Q: What surface of the target, a GrpE protein homolog from Arthropoda, does this minibinder cover?

Target sequence: MVKLEELVGEAEDKYKRALADMENLRKRLERQIEDAKLFGYQKFCKDLLEVSDILSKATESVPPDQISDRNPHLKNLYEGLQMTQAQLQHVFKRHGLSEVNPVGEKFDPNLHEAMFEQAVAGKEPGTVAVVTKIGYKLHDRILRPALVGVVKKGNP

Starting binder: DIEADFAESALILLRILQELLRRLKRIPRNSDNPEDIRAIDKIERAVKKLARKLARLYSKFAKKSKKR

Here is the predicted structure of the unmutated complex.
């Protein structure tokens, strides 16, 4: 009676230890898989940022004073570039990639990089006056800070 | 499948860029305004560069998806 109960208890302890070892291994493998997925997302999203930069540069090539009904070829092209930009934003949302475009917001050194200070009438010092390059984050992680001009202390 | 998602995203963007290239081919390159012609040519070069970049991204991730 006592000897059989000891053998059953030992078998149960070995079983519980084996389950714990398997769970620890599973957790390690899950962390490795999540790390590999995160790296893959970051790399793909950085490639998409290059696409976004090229598209923005192409859009800037359209003279703004030529975007009118009197120049229908450039207007049609500009509208096509805008539609492409909209679809790019849809792809960004699909992958959890969002813009950091903080015009008028308080400067945040975690999300923004100040390139210069600018005197701006009626604006509170320490706010973002202009965004020279849009930043991006992947979910909650910054991929590229926004490059900004900050309202100068002593602003008239 | 993350590689298939990447390939699909690249293909969606590539199809839209191909439509832009069709619009660019239809624009006459008359010399009424040389600044407009230079802008159109610059845009065409940028769109072709984008299409090549996206085609390579599509090919890269489509290959990985197929090897499963």
């Amino acid at each position: 009676m006592v000897k059989l109960e000891e053998l059953v208890g030992e078998a149960e302890d070995k079983y519980k230890r084996a389950l714990a070892d398997m769970e620890n291994l599973r957790k390690r493998l899950e962390r490795q898989i999540e790390d590999a997925k995160l790296f893959g997302y970051q790399k793909f999203c950085k490639d998409l940022l290059e696409v976004s930069d090229i598209l923005s540069k192409a859009t800037e090539s359209v003279p703004p004073d030529q975007i009118s009904d009197r120049n229908p070829h450039l207007k049609n092209l500009y509208e096509g570039l805008q539609m492409t930009q909209a679809q790019l934003q849809h792809v960004f949302k699909r992958h959890g990639l969002s813009e950091v475009n903080p015009v008028g917001e308080k400067f945040d050194p975690n999300l923004h990089e100040a390139m210069f200070e600018q005197a701006v009438a009626g604006k509170e010092p320490g706010t973002v006056a202009v965004v020279t390059k849009i930043g991006y984050k992947l979910h909650d992680r910054i991929l590229r800070p926004a490059l900004v001009g900050v309202v100068k202390k002593g602003n008239p | 499948d993350i590689e298939a998602d990447f390939a699909e995203s690249a293909l969606i963007l590539l199809r839209i860029l191909q439509e832009l290239l069709r619009r660019l081919k239809r624009i006459p390159r008359n010399s009424d305004n040389p600044e407009d012609i230079r802008a159109i040519d610059k845009i065409e070069r940028a769109v072709k560069k984008l299409a090549r970049k996206l085609a390579r991204l599509y090919s890269k991730f489509a290959k990985k998806s197929k090897k499963r």

A: A mostly helical face, with hydrophobic target residues such as F44, V51, L74, L77 and L88 bordered by charged ones such as D47, E50 and R94. The binder lays two helices along it, joined by a loop. All structures and binding effects here are computed, not measured.

Q: The first mutant is L24A/I43W. Binder L24, in helix 1, touches target L77, and I43, in helix 2, touches target L77 and L81. Hypothetically, would this make binding worse or better?

A: Worse, by prediction, and the mutant has no reliable pose. Alanine may leave a gap, or tryptophan may crowd the interface; either mutation could be responsible.

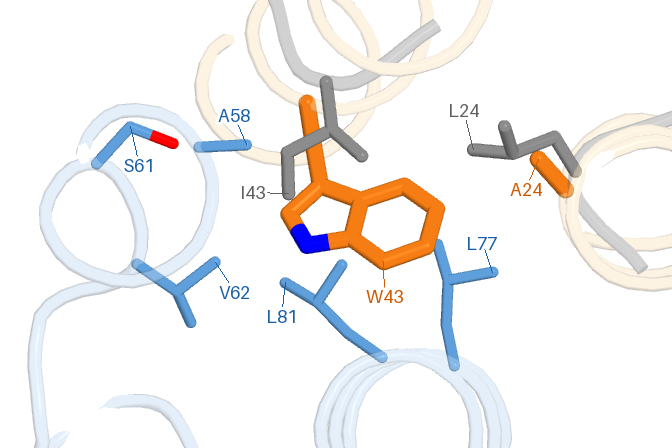
L24A/I43W near target L77 and L81, with old side chains in gray, new ones in orange and target residues in blue. In every panel, a dashed line is a polar contact in that particular model; the text goes by what most predictions agree on, which may be fewer bonds.

Q: Binder A46, in helix 2, only grazes target I54 and A58. Where does A46E land relative to the starting design?

A: On par, in the predictions. Glutamate rests against both residues, while binder F6 loses target G40. The added contact may be offset by placing a charge beside nonpolar side chains. The starting design stays.

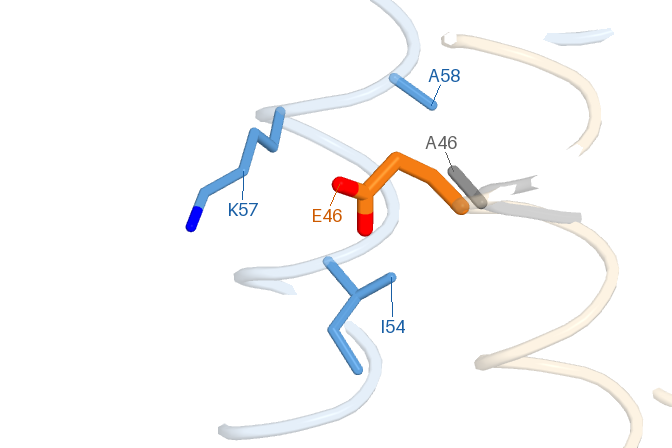
A46E with target I54, K57 and A58.

Q: In helix 1, binder D5 forms a salt bridge with target R94, and S9 hydrogen-bonds to target H95. Can D5R/S9D out-bind the starting design?

A: No, it is predicted to fall short, and its placement is uncertain. Arginine at position 5 would face another positive charge, a plausible cause, though this pair does not isolate it.

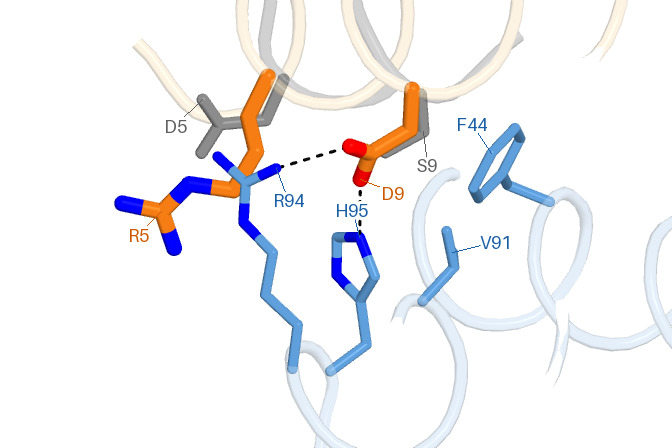
D5R/S9D with target F44, V91, R94 and H95.

Q: Binder L54, in helix 2, lies against target V51. Should I expect L54R to boost binding?

A: No, expect a steep decline, with no dependable pose. Arginine probably puts a charge where water is scarce, and it may also disturb the packing between the binder's helices.

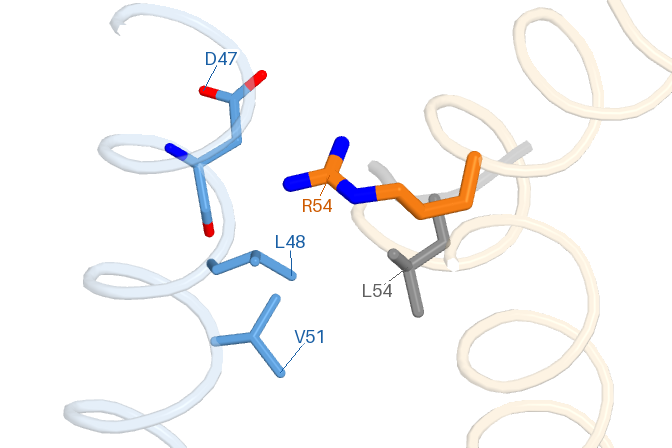
L54R with target D47, L48 and V51.

Q: Binder L13, in helix 1, nestles against target Q87, L88 and V91. K53, in helix 2, makes a salt bridge with target E50. Rate L13K/K53R: helps, hurts, or neutral?

A: It hurts badly in the predictions, leaving the pose unresolved. K53R keeps its charge, so suspicion falls on L13K, which brings lysine into a largely hydrophobic patch. Neither mutation is tested alone.

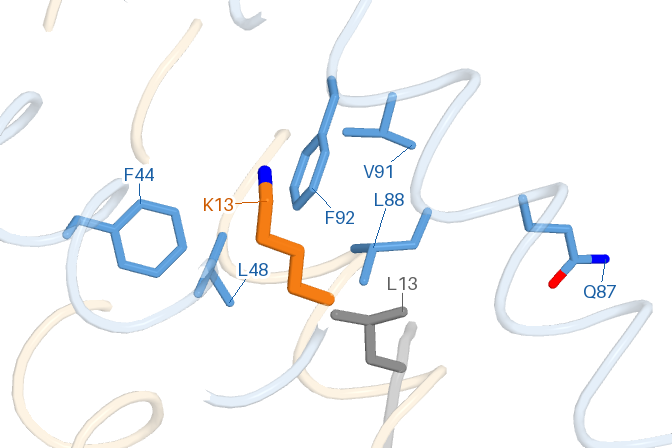
L13K amid target F44, L48, Q87, L88, V91 and F92.

Q: Binder D36, early in helix 2, hydrogen-bonds to target N71 and touches target L74. Weaker or stronger: the binder with D36L?

A: Much stronger, as modelled. Leucine gives up the hydrogen bond but meets target P63 as well as L74. A nonpolar side chain likely suits these neighbours better than aspartate, which is costly to strip of water. Binder A39 also gains target S61, while I43 loses target L77 and L81, and F6 loses target G40. This becomes the best design so far, and D36L carries forward.

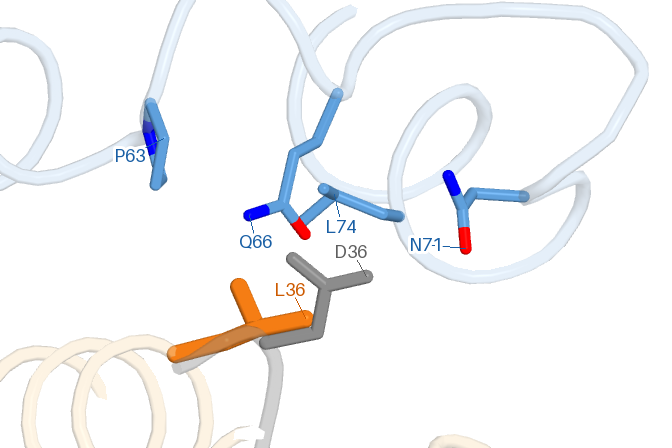
D36L with target P63, Q66, N71 and L74.

Q: On that design, binder I16 in helix 1 touches target T84 and Q87, and A39 in helix 2 touches target S61. Hypothetically, would I16M/A39V make binding worse or better?

A: Better, by prediction. Methionine keeps those partners and reaches target M83, while valine stays against S61. Binder S9, R23 and R26 pick up target V91, L77 and H73 respectively, though I43 slips off target S61. The larger nonpolar side chains may fill the interface more fully, but the credit cannot be divided. Both mutations join D36L in the best design so far.

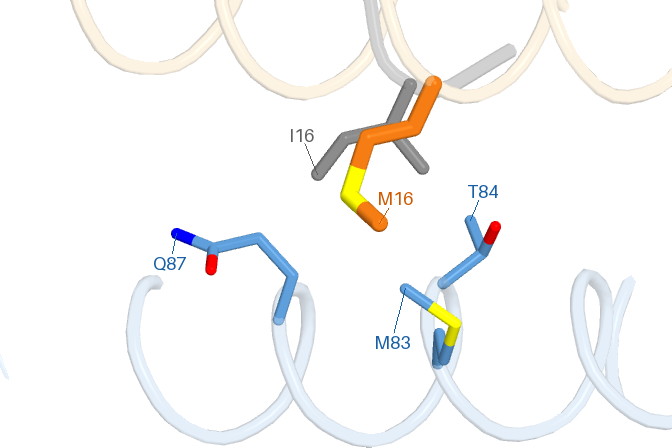
I16M with target M83, T84 and Q87.

Q: Binder K53 now forms salt bridges with target D47 and E50. Where does K53I land relative to the best design so far?

A: Far below it, in the predictions, with no trustworthy pose. Isoleucine cannot pair with these acidic residues, so losing the salt bridges is the likely cause.

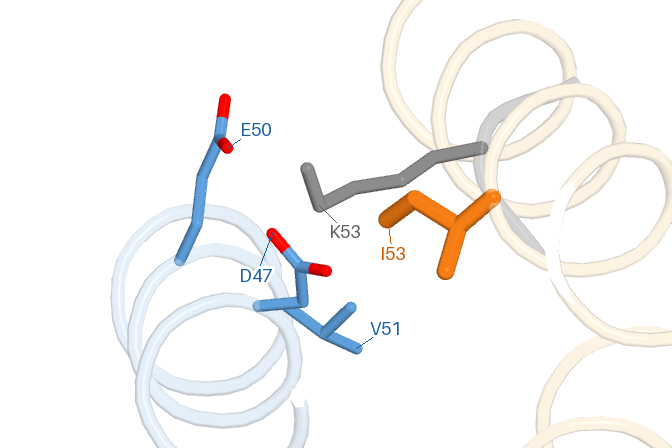
K53I, laid onto the earlier design's pose, with target D47, E50 and V51.

Q: Binder S9 touches target V91 and hydrogen-bonds to H95, while I40, in helix 2, just brushes target L74 and L77. Can S9D/I40V out-bind the best design so far?

A: No, the prediction is a tie. Aspartate keeps serine's contacts, meets target F44 and forms a salt bridge with target R94. However, binder D5 and E8 lose their bridges to that arginine, so the change looks like a trade. Valine only skims target L74. The tolerance for S9D here points toward D5R as the earlier problem, although the background differs. Neither mutation is kept.

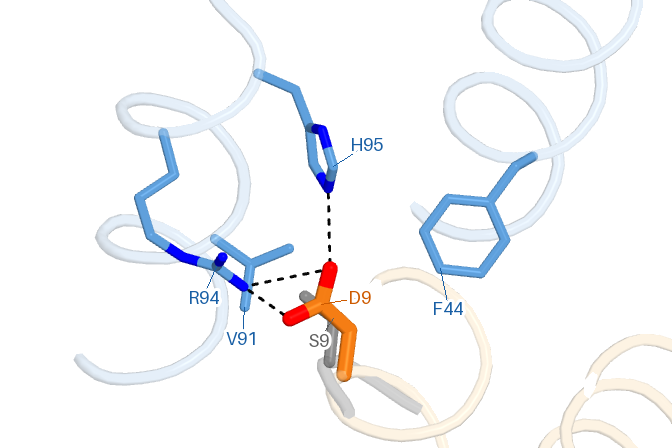
S9D with target F44, V91, R94 and H95.

Q: Binder I2, at the start of helix 1, leans on target Y41. Should I expect I2Q to boost binding?

A: No, expect no real change. Glutamine leans on the same ring, and this edge position is probably exposed enough to accept a polar side chain. I2 stays.

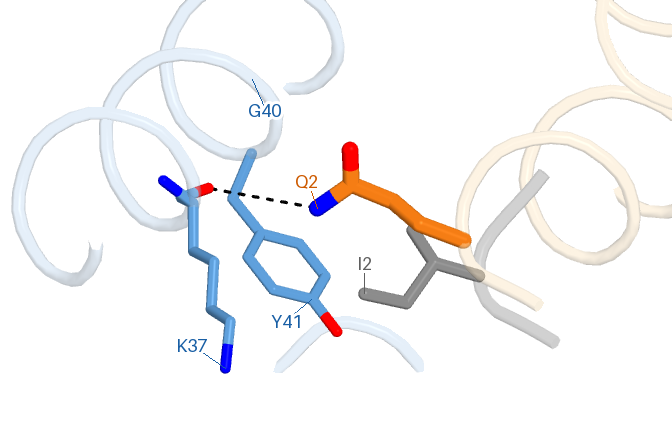
I2Q with target K37, G40 and Y41.

Q: Binder R23, in helix 1, hydrogen-bonds to target N76, including its backbone, and lies along target L77. Rate R23L: helps, hurts, or neutral?

A: Neutral, as computed. Leucine still touches N76 and L77 without the hydrogen bonds, suggesting that those bonds add little net benefit. R23 stays.

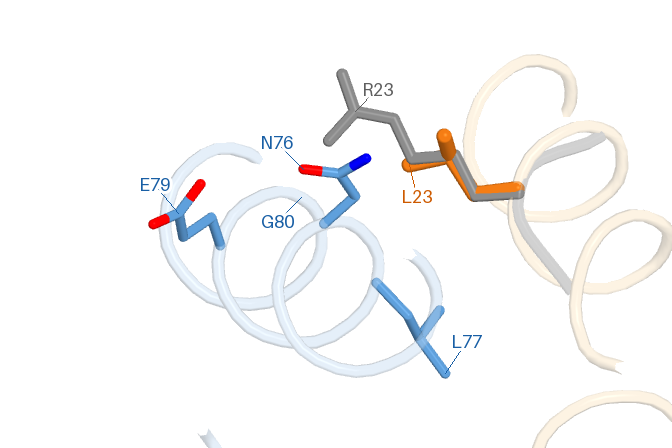
R23L with target N76, L77, E79 and G80.

Q: Binder I27, in the loop, sits against target H73, L74 and L77. Weaker or stronger: the binder with I27A?

A: Much weaker, by prediction. Alanine makes no lasting contact with the target. Binder L20, R26 and L36 also lose target T84, H73 and P63 respectively, although I43 regains target L81. Isoleucine's bulk appears to anchor this end of the interface.

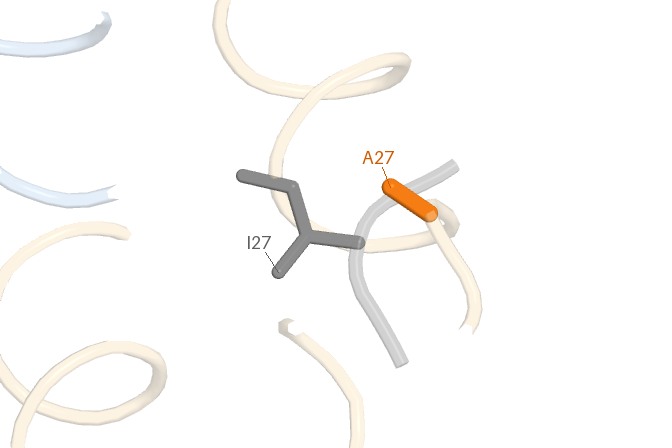
I27A, with the old binder laid onto the new pose and no target residue close enough to draw.

Q: Binder E8, in helix 1, forms a salt bridge with target R94, and L13 still meets target Q87, L88 and V91. Hypothetically, would E8Q/L13R make binding worse or better?

A: Far worse, in the predictions, with no convincing pose. Losing the bridge may contribute, but both mutants with a positive charge at position 13 fare very poorly. That suggests a need for a hydrophobic residue there.

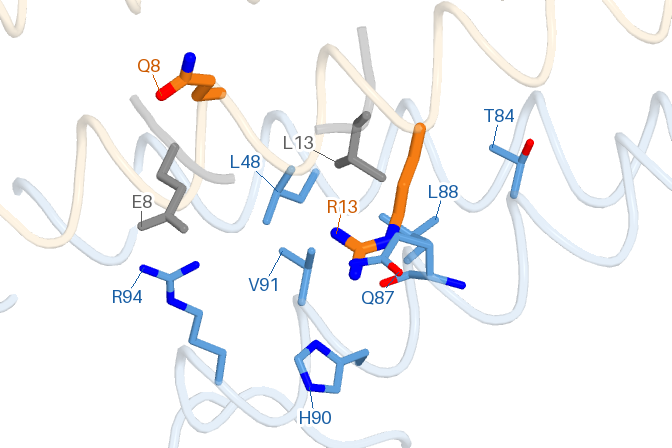
E8Q/L13R, laid onto the earlier design's pose, with target residues including L88, V91 and R94.

Q: Binder L24 touches target L77, and I40 lies lightly against target L74 and L77. Where does L24I/I40V land relative to the best design so far?

A: On par, as modelled. Isoleucine keeps the L77 contact, valine grazes L74, and binder L50 gains target L55. Both mutations preserve hydrophobic character, which probably explains the tolerance. Neither is adopted.

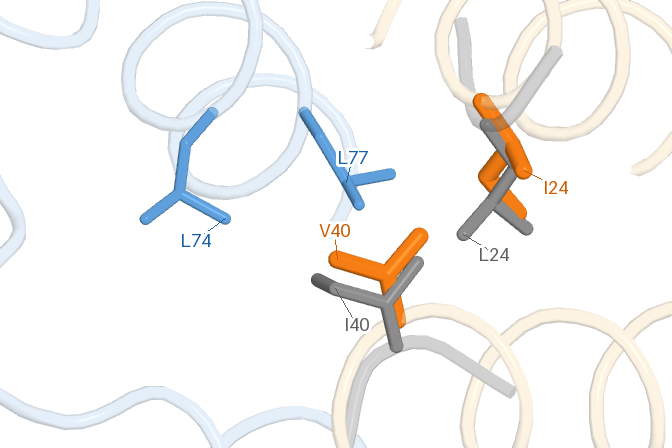
L24I/I40V with target L74 and L77.

Q: Binder R23 hydrogen-bonds to target N76 and touches L77, while L50, in helix 2, rests on target V51 and I54. Can R23E/L50M out-bind the best design so far?

A: No, it is predicted to tie. Glutamate hardly reaches N76 or L77, whereas methionine keeps leucine's partners and adds target L55. Other contacts shift both ways: binder I43 regains target L77 and L81, for instance, while I27 loses target L74. Gains and losses may cancel, and neither mutation is kept.

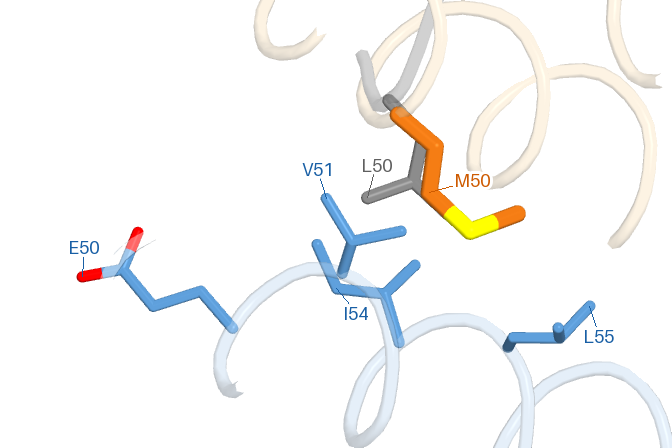
L50M with target E50, V51, I54 and L55.

Q: Binder K49, in helix 2, is in faint contact with target E50 and I54, and L50 touches target V51 and I54. Should I expect K49A/L50F to boost binding?

A: No, expect a decline. Alanine loses steady contact, and phenylalanine keeps V51 but trades I54 for target L48. Binder K53 also loses some packing against target E50. The rigid ring may fit less well than leucine or methionine, but removing a positive charge near E50 could matter too.

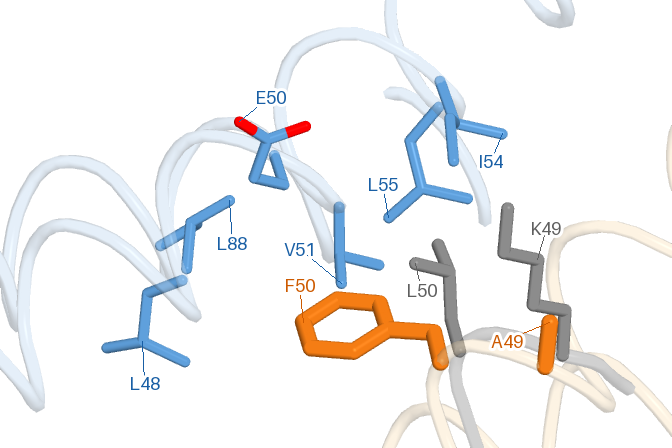
K49A/L50F with target residues including L48, E50, V51 and I54.

Q: Binder I27 contacts target H73, L74 and L77, and L50 contacts target V51 and I54. Rate I27A/L50V: helps, hurts, or neutral?

A: It hurts greatly in the predictions, and no credible pose emerges. I27A alone already causes a large drop, so this says little about valine at position 50.

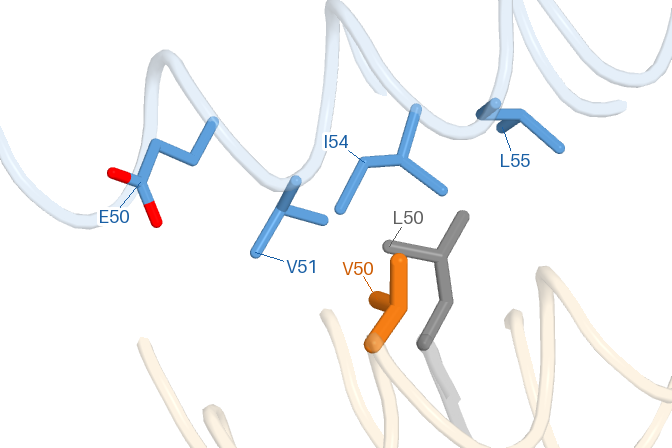
L50V with target E50, V51, I54 and L55.

Q: Which design is best overall?

A: The one carrying I16M/D36L/A39V. It is predicted to bind far better than the start, with a confidently modelled interface.

Final binder: DIEADFAESALILLRMLQELLRRLKRIPRNSDNPELIRVIDKIERAVKKLARKLARLYSKFAKKSKKR

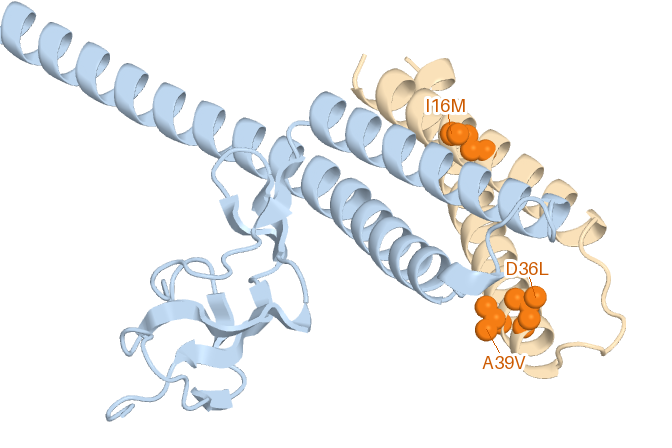
The final complex, with the target in pale blue, the binder in pale orange and the side chains that differ from the start as orange spheres.

Q: What does this target want from a binder?

A: The predictions favor hydrophobic coverage around target P63, H73, L74 and L77, supplied by leucine at binder position 36 and isoleucine at 27. They also favor lysine at 53, facing target D47 and E50, and leucine at 54. Each of these has support from a single mutation.

Paired mutations suggest keeping leucine at binder position 13 against target L88 and V91, leucine or methionine at 50, and acidic side chains near target R94. Methionine at 16 and valine at 39 are favored together. Binder positions 2, 23, 40 and 46 tolerate the changes tried.

The predictions argue against positive charge at binder positions 13 and 54, and probably 5, against shrinking I27 to alanine, and against making position 53 nonpolar. Large aromatics at 43 and 50 also look risky, though neither is tested alone.